The target is the archaeal large ribosomal subunit protein eL18: MKPTGPTNIRLVRMIRNLEIASRVNDAPIWKAVAEKLRRQTRRRIEVNLWKIEKYSDGVAAVVVPGKVLGEGEITKPVIVAAAGFTRSAKRKIEEAGGKAILLDDYAKINPKGSHTRIVG

The starting design is a minibinder of 74 residues: GIFEAFREYFRTKSKEAEERLAREMRKALEKLKKGKLSDNESAAMIFLYFVYMASGGKAPKKVQELMEEFFRNQ

Predicted structure:
């Protein structure tokens, strides 16, 4: 369970921003991601790079409704949007030519969520 | 393809790699205009657009122009 400090406040804001993005852009993906984030008080989603690599074919971006961990490799450029990243995960994503970005920031860049896959 | 050309450009930043990337992007634009762009090719062009947006528009001018033309034709 996450503490109630600043990290929790950032998560609450991220969820709200995603719900707004879903409504404003008629894009159900952001609502689905927000719902998965809300449920994480007991079932935290953590996804390693090897799983992202496995599911990144045919999309411009992968969204993770949770934290991205650094185990495995990313060999293809891909945008990874998540609630958080370990330092090693962020480094490996960026070294492969991709981008590690927060979920609500990604929703601003791609409001409709086209060419995006949810992993986790 | 576009992902391989981008990876080479990302690694080297050479003019030769930039030109190869531009050629692959131009091929994809031609396919888009003909309705023959594959899902993989579309994903690659969309990826480049998002990388450009995330970097504050610092892609080479020719690459920026090709991305903008692609976005206009979607």

The site centers on the target's Pro77, Val78 and Ile79, with Ala60 and the loop residues Gly97 and Gly98 alongside, and Lys99, Tyr106, Ile109, Asn110 and His115 around them. The binder's first helix lies against the loops bearing Pro77 and Gly97, while its third helix crosses Ala60 and Ile79. None of these binders has been made or assayed, so every structure and binding effect is a prediction. Each design is built on the best so far, the incumbent, and compared with it.

What follows from Phe3Leu + Arg7Glu + Phe10Lys in the binder's first helix? Phe3 rests on the target's Pro77, Arg7 hydrogen bonds to its Thr75 backbone, and Phe10 covers its Gly97. The modelled interaction gets weaker, and the starting design stays. The variant cannot be placed reliably. Losing aromatic surface and a hydrogen bond may matter, but no single mutation can be blamed.

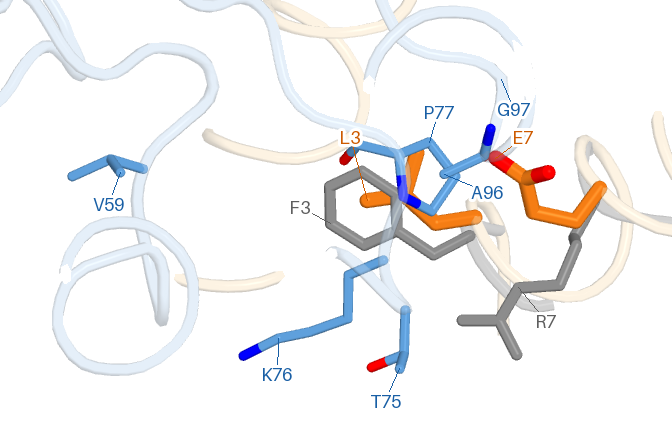
Phe3Leu and Arg7Glu are overlaid on the earlier design's pose near target Thr75, Lys76 and Pro77, with old side chains gray, new ones orange and target residues blue. Dashes in these pictures mark polar contacts in a single prediction; only those that persist from model to model count as bonds in the text.

What about Phe10Ile alone, which puts a branched side chain where a ring lies over the target's Gly97? Predicted binding is about the same, and the mutation is not kept. Ile10 makes no lasting contact with the target, which suggests that the ring's contact is dispensable.

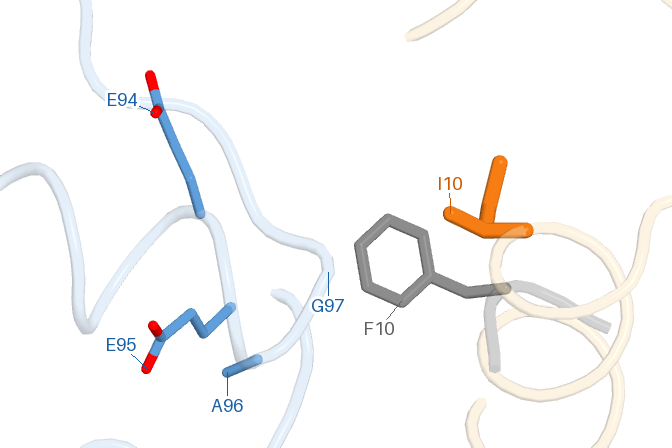
Phe10Ile is shown beside target Glu94, Glu95, Ala96 and Gly97.

How does Phe6Tyr fare, adding a hydroxyl to a ring that sits against the target's Pro77 and Gly97? It is favored by the calculation and becomes the incumbent. Tyr6 keeps that packing and adds a hydrogen bond to the Gly97 backbone. Glycine leaves its backbone accessible, and reaching it without giving up the ring probably explains the gain.

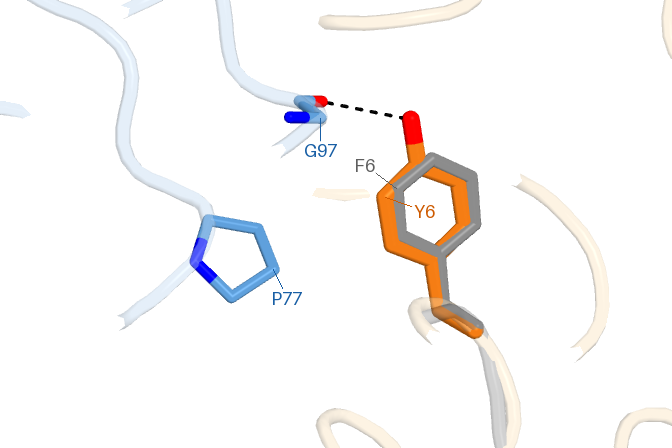
Phe6Tyr appears with target Pro77 and Gly97.

In the third helix, what does Phe47Ile + Phe50Asp + Ala54Leu do? Phe47 nestles among the target's Ala60, Pro77, Val78, Ile79 and Gly98, Phe50 meets its Ile79 and Asn110, and Ala54 its Lys99. The modelled interaction gets much weaker, with no dependable binding arrangement. Removing a central ring and bringing a charge to a nonpolar surface are both plausible causes.

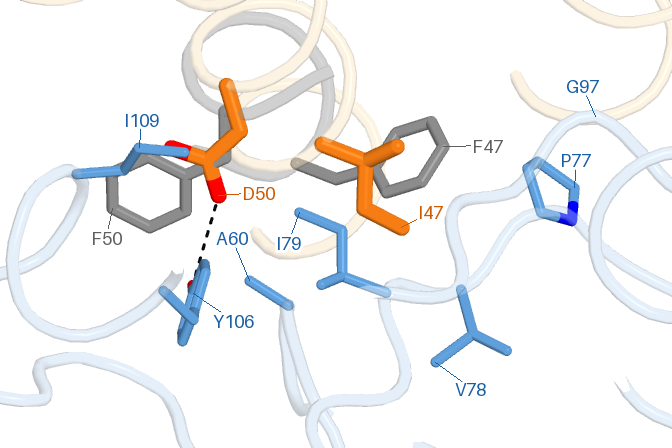
Phe47Ile and Phe50Asp are drawn among target Ala60, Pro77, Ile79, Tyr106 and Ile109.

And Arg7His + Phe10Lys + Phe47Gly? In the incumbent, Arg7 only brushes the target's Thr75 to Pro77, Phe10 lies on its Gly97, and Phe47 fills the center of the site. This design is expected to hurt binding greatly. His7 grazes the target's Glu95 and Ala96, Lys10 holds no contact, and Gly47 scarcely reaches its Ala60. Tyr6 loses its hydrogen bond, and new packing by Phe50 on target Ala60 and Val51 on target Gly98 does not compensate. The gap left by Phe47 is a likely cause, though it is not isolated here.

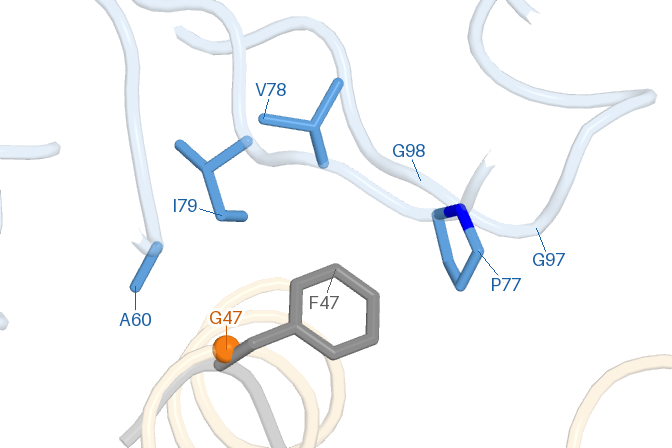
Phe47Gly is shown with target Ala60, Pro77, Val78, Ile79 and Gly98.

What happens with Phe10Val, another replacement for the ring over the target's Gly97? It is disfavored by the calculation. Val10 has no stable contact, and Tyr6 stops packing against Gly97. Since isoleucine also loses touch with the target yet is tolerated, the smaller valine may give too little support to the binder's nearby Tyr6.

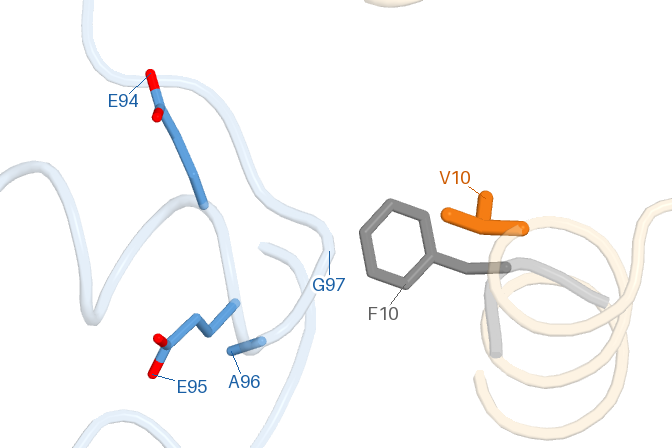
Phe10Val appears next to target Glu94 through Gly97.

The binder's Val51 only skims the target's Ile79, Gly97 and Lys99. What should we expect of Val51Asp? The modelled interaction gets far weaker, and no trustworthy pose emerges. The slight original contacts do not explain so large an effect. Perhaps a carboxylate here would be partly buried, losing its water at a cost that the target's lysine cannot repay.

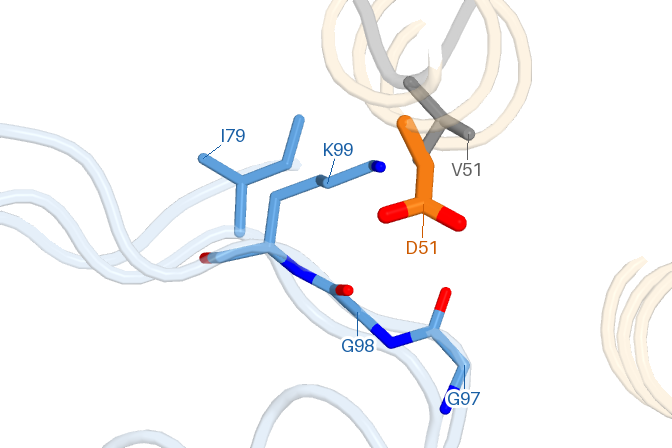
Val51Asp is overlaid on the earlier design's pose beside target Ile79, Gly97, Gly98 and Lys99.

Where does Phe10Trp + Asn40Arg + Phe47Tyr land? Phe10 covers the target's Gly97, Asn40 just reaches its Gly58, and Phe47 sits in the patch around its Pro77 and Ile79. The design is strongly disfavored by the calculation, and its position on the target is uncertain. There may be no room or partner for a hydroxyl on residue 47, although the other two mutations could contribute.

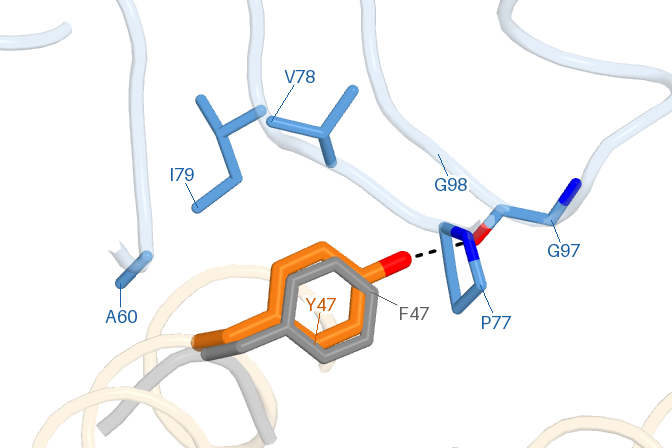
Phe47Tyr is drawn with target Ala60, Pro77, Val78, Ile79 and Gly98.

What comes of Phe50Thr, which puts a small, branched residue in place of the ring against the target's Ile79 and Asn110? The modelled interaction gets much stronger, and the new incumbent carries Phe6Tyr + Phe50Thr. Thr50 fits against the target's Ile79, Tyr106 and Ile109. Elsewhere, Arg7 gains packing on target Lys76, and Asp39 and Ser42 on target His115, while Phe47 gives up target Gly98. Such scattered changes suggest that the bulky ring was keeping the binder from settling onto the site.

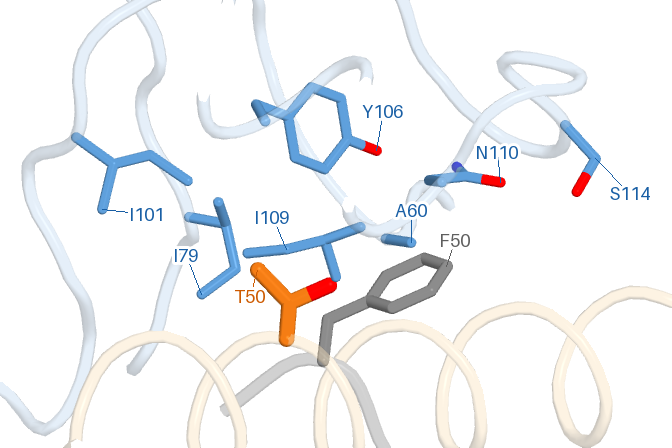
Phe50Thr is shown among target Ile79, Tyr106, Ile109 and Asn110.

Arg7 now hydrogen bonds to the target's Thr75 backbone and lies along its Lys76 and Pro77. How does Arg7Val compare? The calculation finds little difference, and the incumbent stays. Val7 retains only the Pro77 contact, so the arginine's longer reach appears to add little.

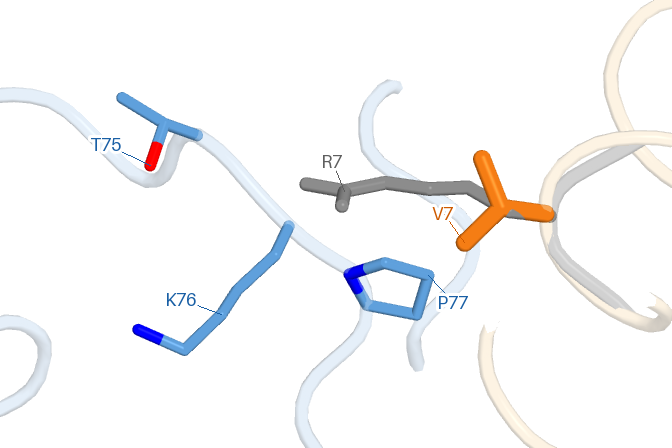
Arg7Val appears beside target Thr75, Lys76 and Pro77.

What about Val51Tyr + Ala54Ile + Ser55Asp? Val51 and Ala54 press against the target's Lys99, and Ser55 hydrogen bonds to it. Predicted binding hardly moves, and none is carried forward. All still meet Lys99, Asp55 through a salt bridge, while Tyr51 adds target Gly98 and Ile54 adds target Ile101. The binder's Ala43 loses contact with target Ala60. Gains and losses may cancel, and salt bridges open to water are often worth little.

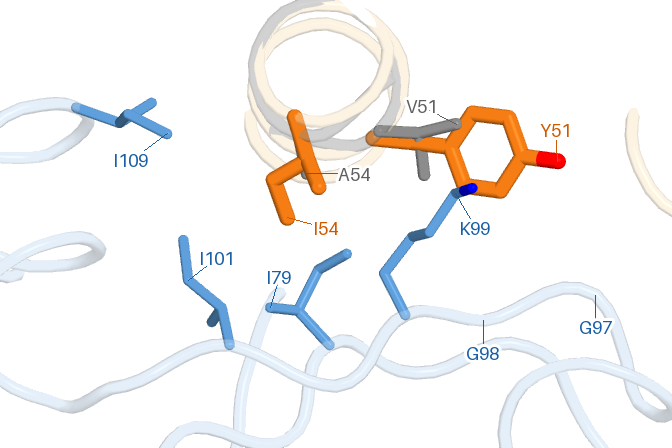
Ala54Ile and Val51Tyr are drawn with target Gly98, Lys99 and Ile101.

How does Arg7Lys do, keeping the positive charge of the arginine that spans the target's Thr75 to Pro77? It is expected neither to help nor to hurt. Lys7 touches only Pro77, and the binder's Ile46 slips off target His115. Again, the hydrogen bond to Thr75 seems optional.

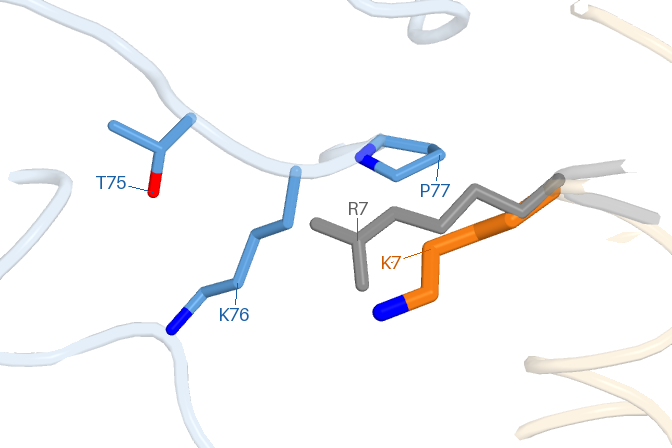
Arg7Lys is shown near target Thr75, Lys76 and Pro77.

Ser42 both leans on the target's His115 and hydrogen bonds to it. What does Ser42Ala change? The modelled interaction stays about as strong. Ala42 keeps the packing without the bond, which may be little better than the bonds each partner can make with water.

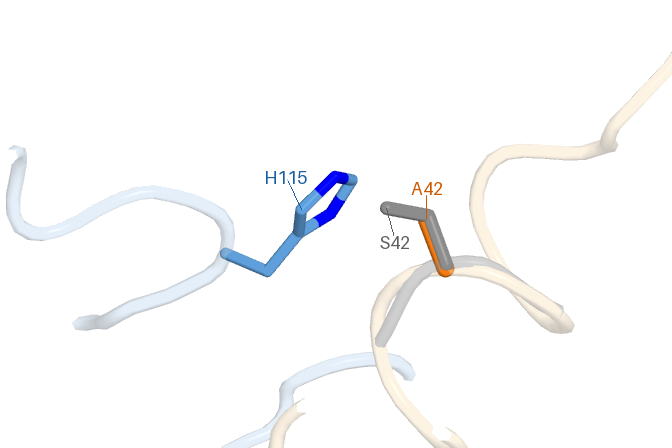
Ser42Ala appears with target His115.

What of Ala54Leu by itself, enlarging a residue that rests on the target's Lys99? The calculation rates it level with the incumbent. Leu54 extends to the target's Ile101 and Ile109 as well, but Ser55 loses its hydrogen bond to Lys99, Tyr6 its packing on target Gly97, and Ile46 its packing on target His115. The extra bulk seems to trade one set of contacts for another.

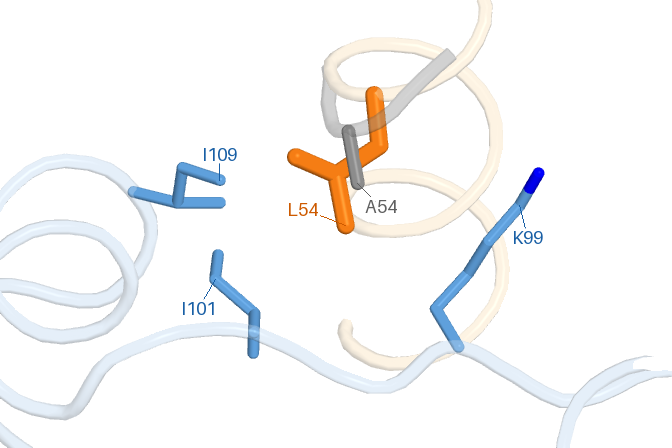
Ala54Leu is drawn beside target Lys99, Ile101 and Ile109.

And Asp39Glu, lengthening an acid that lies against the target's His115? Expected binding is essentially unchanged, so Asp39 stays. Glu39 keeps the contact and adds a hydrogen bond to the histidine. Together with Ser42Ala, this suggests that hydrogen bonds to His115 count for little.

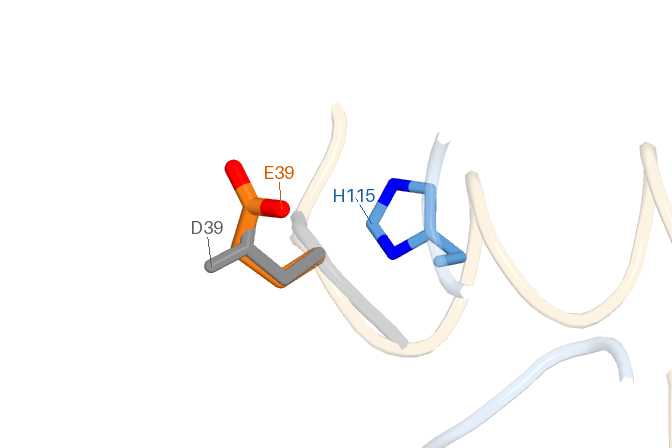
Asp39Glu is shown next to target His115.

How does Phe3Met + Ile46Trp + Val63Leu turn out? Phe3 now only grazes the target's Val59, Ile46 meets its Ala60, Asn110 and His115, and Val63, in the fourth helix, has no regular target contact. The combination is expected to help, and all three join the incumbent. Met3 settles on target Pro77, Trp46 spreads over target Asn110, Ser114 and His115, and Leu63 stays out of contact. Phe47 regains target Gly98 and Ala54 reaches target Ile101, while Asp39 and Ala43 lose target His115 and Ala60, respectively. A flexible methionine and a broad indole may fit the site's edges better, but the credit cannot be divided.

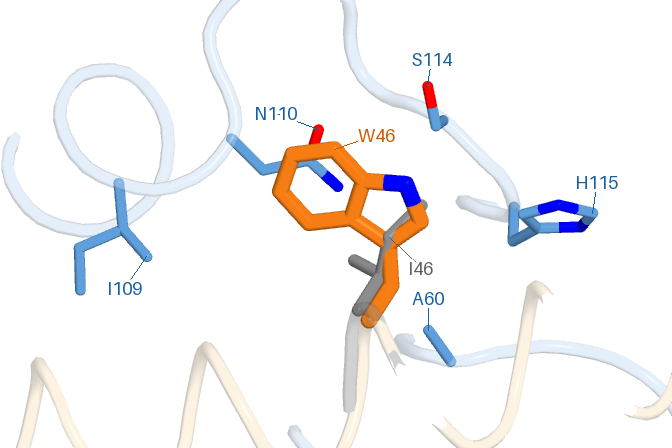
Ile46Trp appears among target Ala60, Asn110, Ser114 and His115.

What if Arg7Glu alone reverses the charge beside the target's Thr75, Lys76 and Pro77, all of which the arginine touches? The modelled interaction gets weaker. Glu7 keeps only Pro77, but so do the tolerated valine and lysine, so the contacts do not explain the difference. The negative charge may be responsible, despite the nearby Lys76.

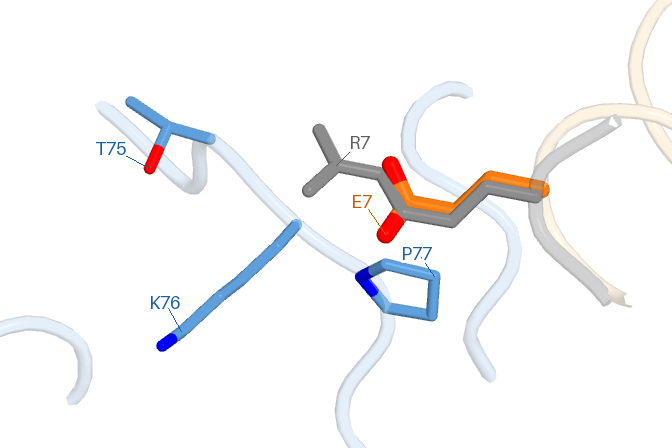
Arg7Glu is drawn with target Thr75, Lys76 and Pro77.

Tyr6 lies on the target's Pro77 and Gly97 and hydrogen bonds to the glycine's backbone. Where does Tyr6Ser lead? It is heavily disfavored by the calculation. Ser6 makes no sustained contact, Met3 leaves target Pro77, and Arg7 loses its hold on target Thr75 and Lys76. New packing by Asp39 on target His115 and Val51 on target Ile79 does not make up for this. The ring probably anchors the first helix, with a reach that serine lacks.

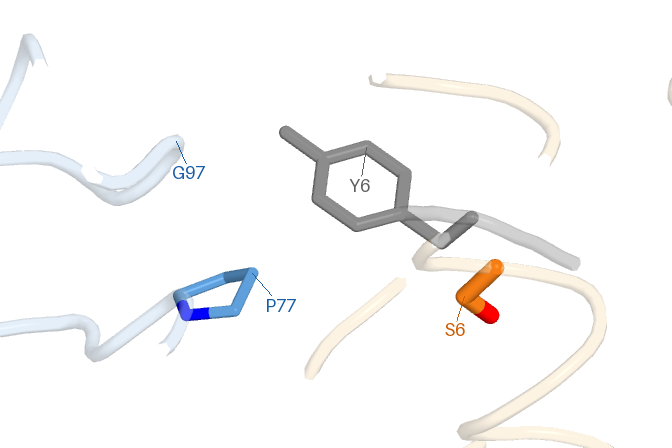
Tyr6Ser is shown beside target Pro77 and Gly97.

What results from Arg7Met + Trp46Gln + Met67Leu? Arg7 engages the target's Thr75 to Pro77, Trp46 covers its Asn110, Ser114 and His115, and Met67, in the fourth helix, has no consistent target contact. Predicted binding is about equal, and the incumbent stands. Met7 keeps Pro77, Gln46 rests on target Ala60 and Asn110 and hydrogen bonds to Ser114, and Leu67 remains uninvolved. A polar contact may stand in for the indole's packing, though the mutations could offset one another.

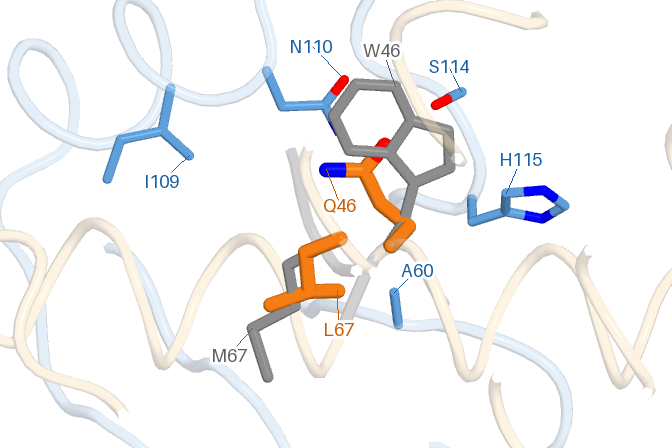
Trp46Gln and Met67Leu are shown with target Ala60, Asn110, Ser114 and His115.

The best design overall carries Phe3Met + Phe6Tyr + Ile46Trp + Phe50Thr + Val63Leu. Its modelled interaction is far stronger than that of the start, and its interface is predicted with confidence.

Its sequence is: GIMEAYREYFRTKSKEAEERLAREMRKALEKLKKGKLSDNESAAMWFLYTVYMASGGKAPKKLQELMEEFFRNQ

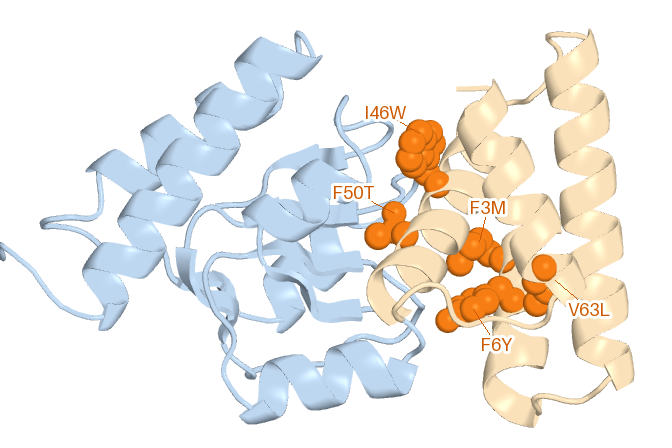
The whole final complex has the target in pale blue and the binder in pale orange, with side chains that differ from the start as orange spheres.

What, then, does this target want from a binder? The predictions favor tyrosine at binder position 6, with its ring on the target's Pro77 and Gly97 and a hydrogen bond to the glycine's backbone. At position 50 they strongly prefer compact threonine to phenylalanine, against the target's Ile79, Tyr106 and Ile109. They also support keeping Phe47 in the nonpolar center, although its replacements all come with other mutations. Methionine at 3 and tryptophan at 46 are favored only as a group with Leu63, and glutamine at 46 serves about as well in another combination.

The edges are more forgiving. Around the target's His115 and Lys99, the mutations tried at binder positions 39, 42, 54 and 55 can shift contacts without shifting predicted binding. Position 7 accepts arginine, lysine or valine, each reaching the target's Pro77, and position 10 accepts phenylalanine or isoleucine. The predictions argue against aspartate at 51, glutamate at 7, shrinking position 10 to valine, and losing the ring at 6.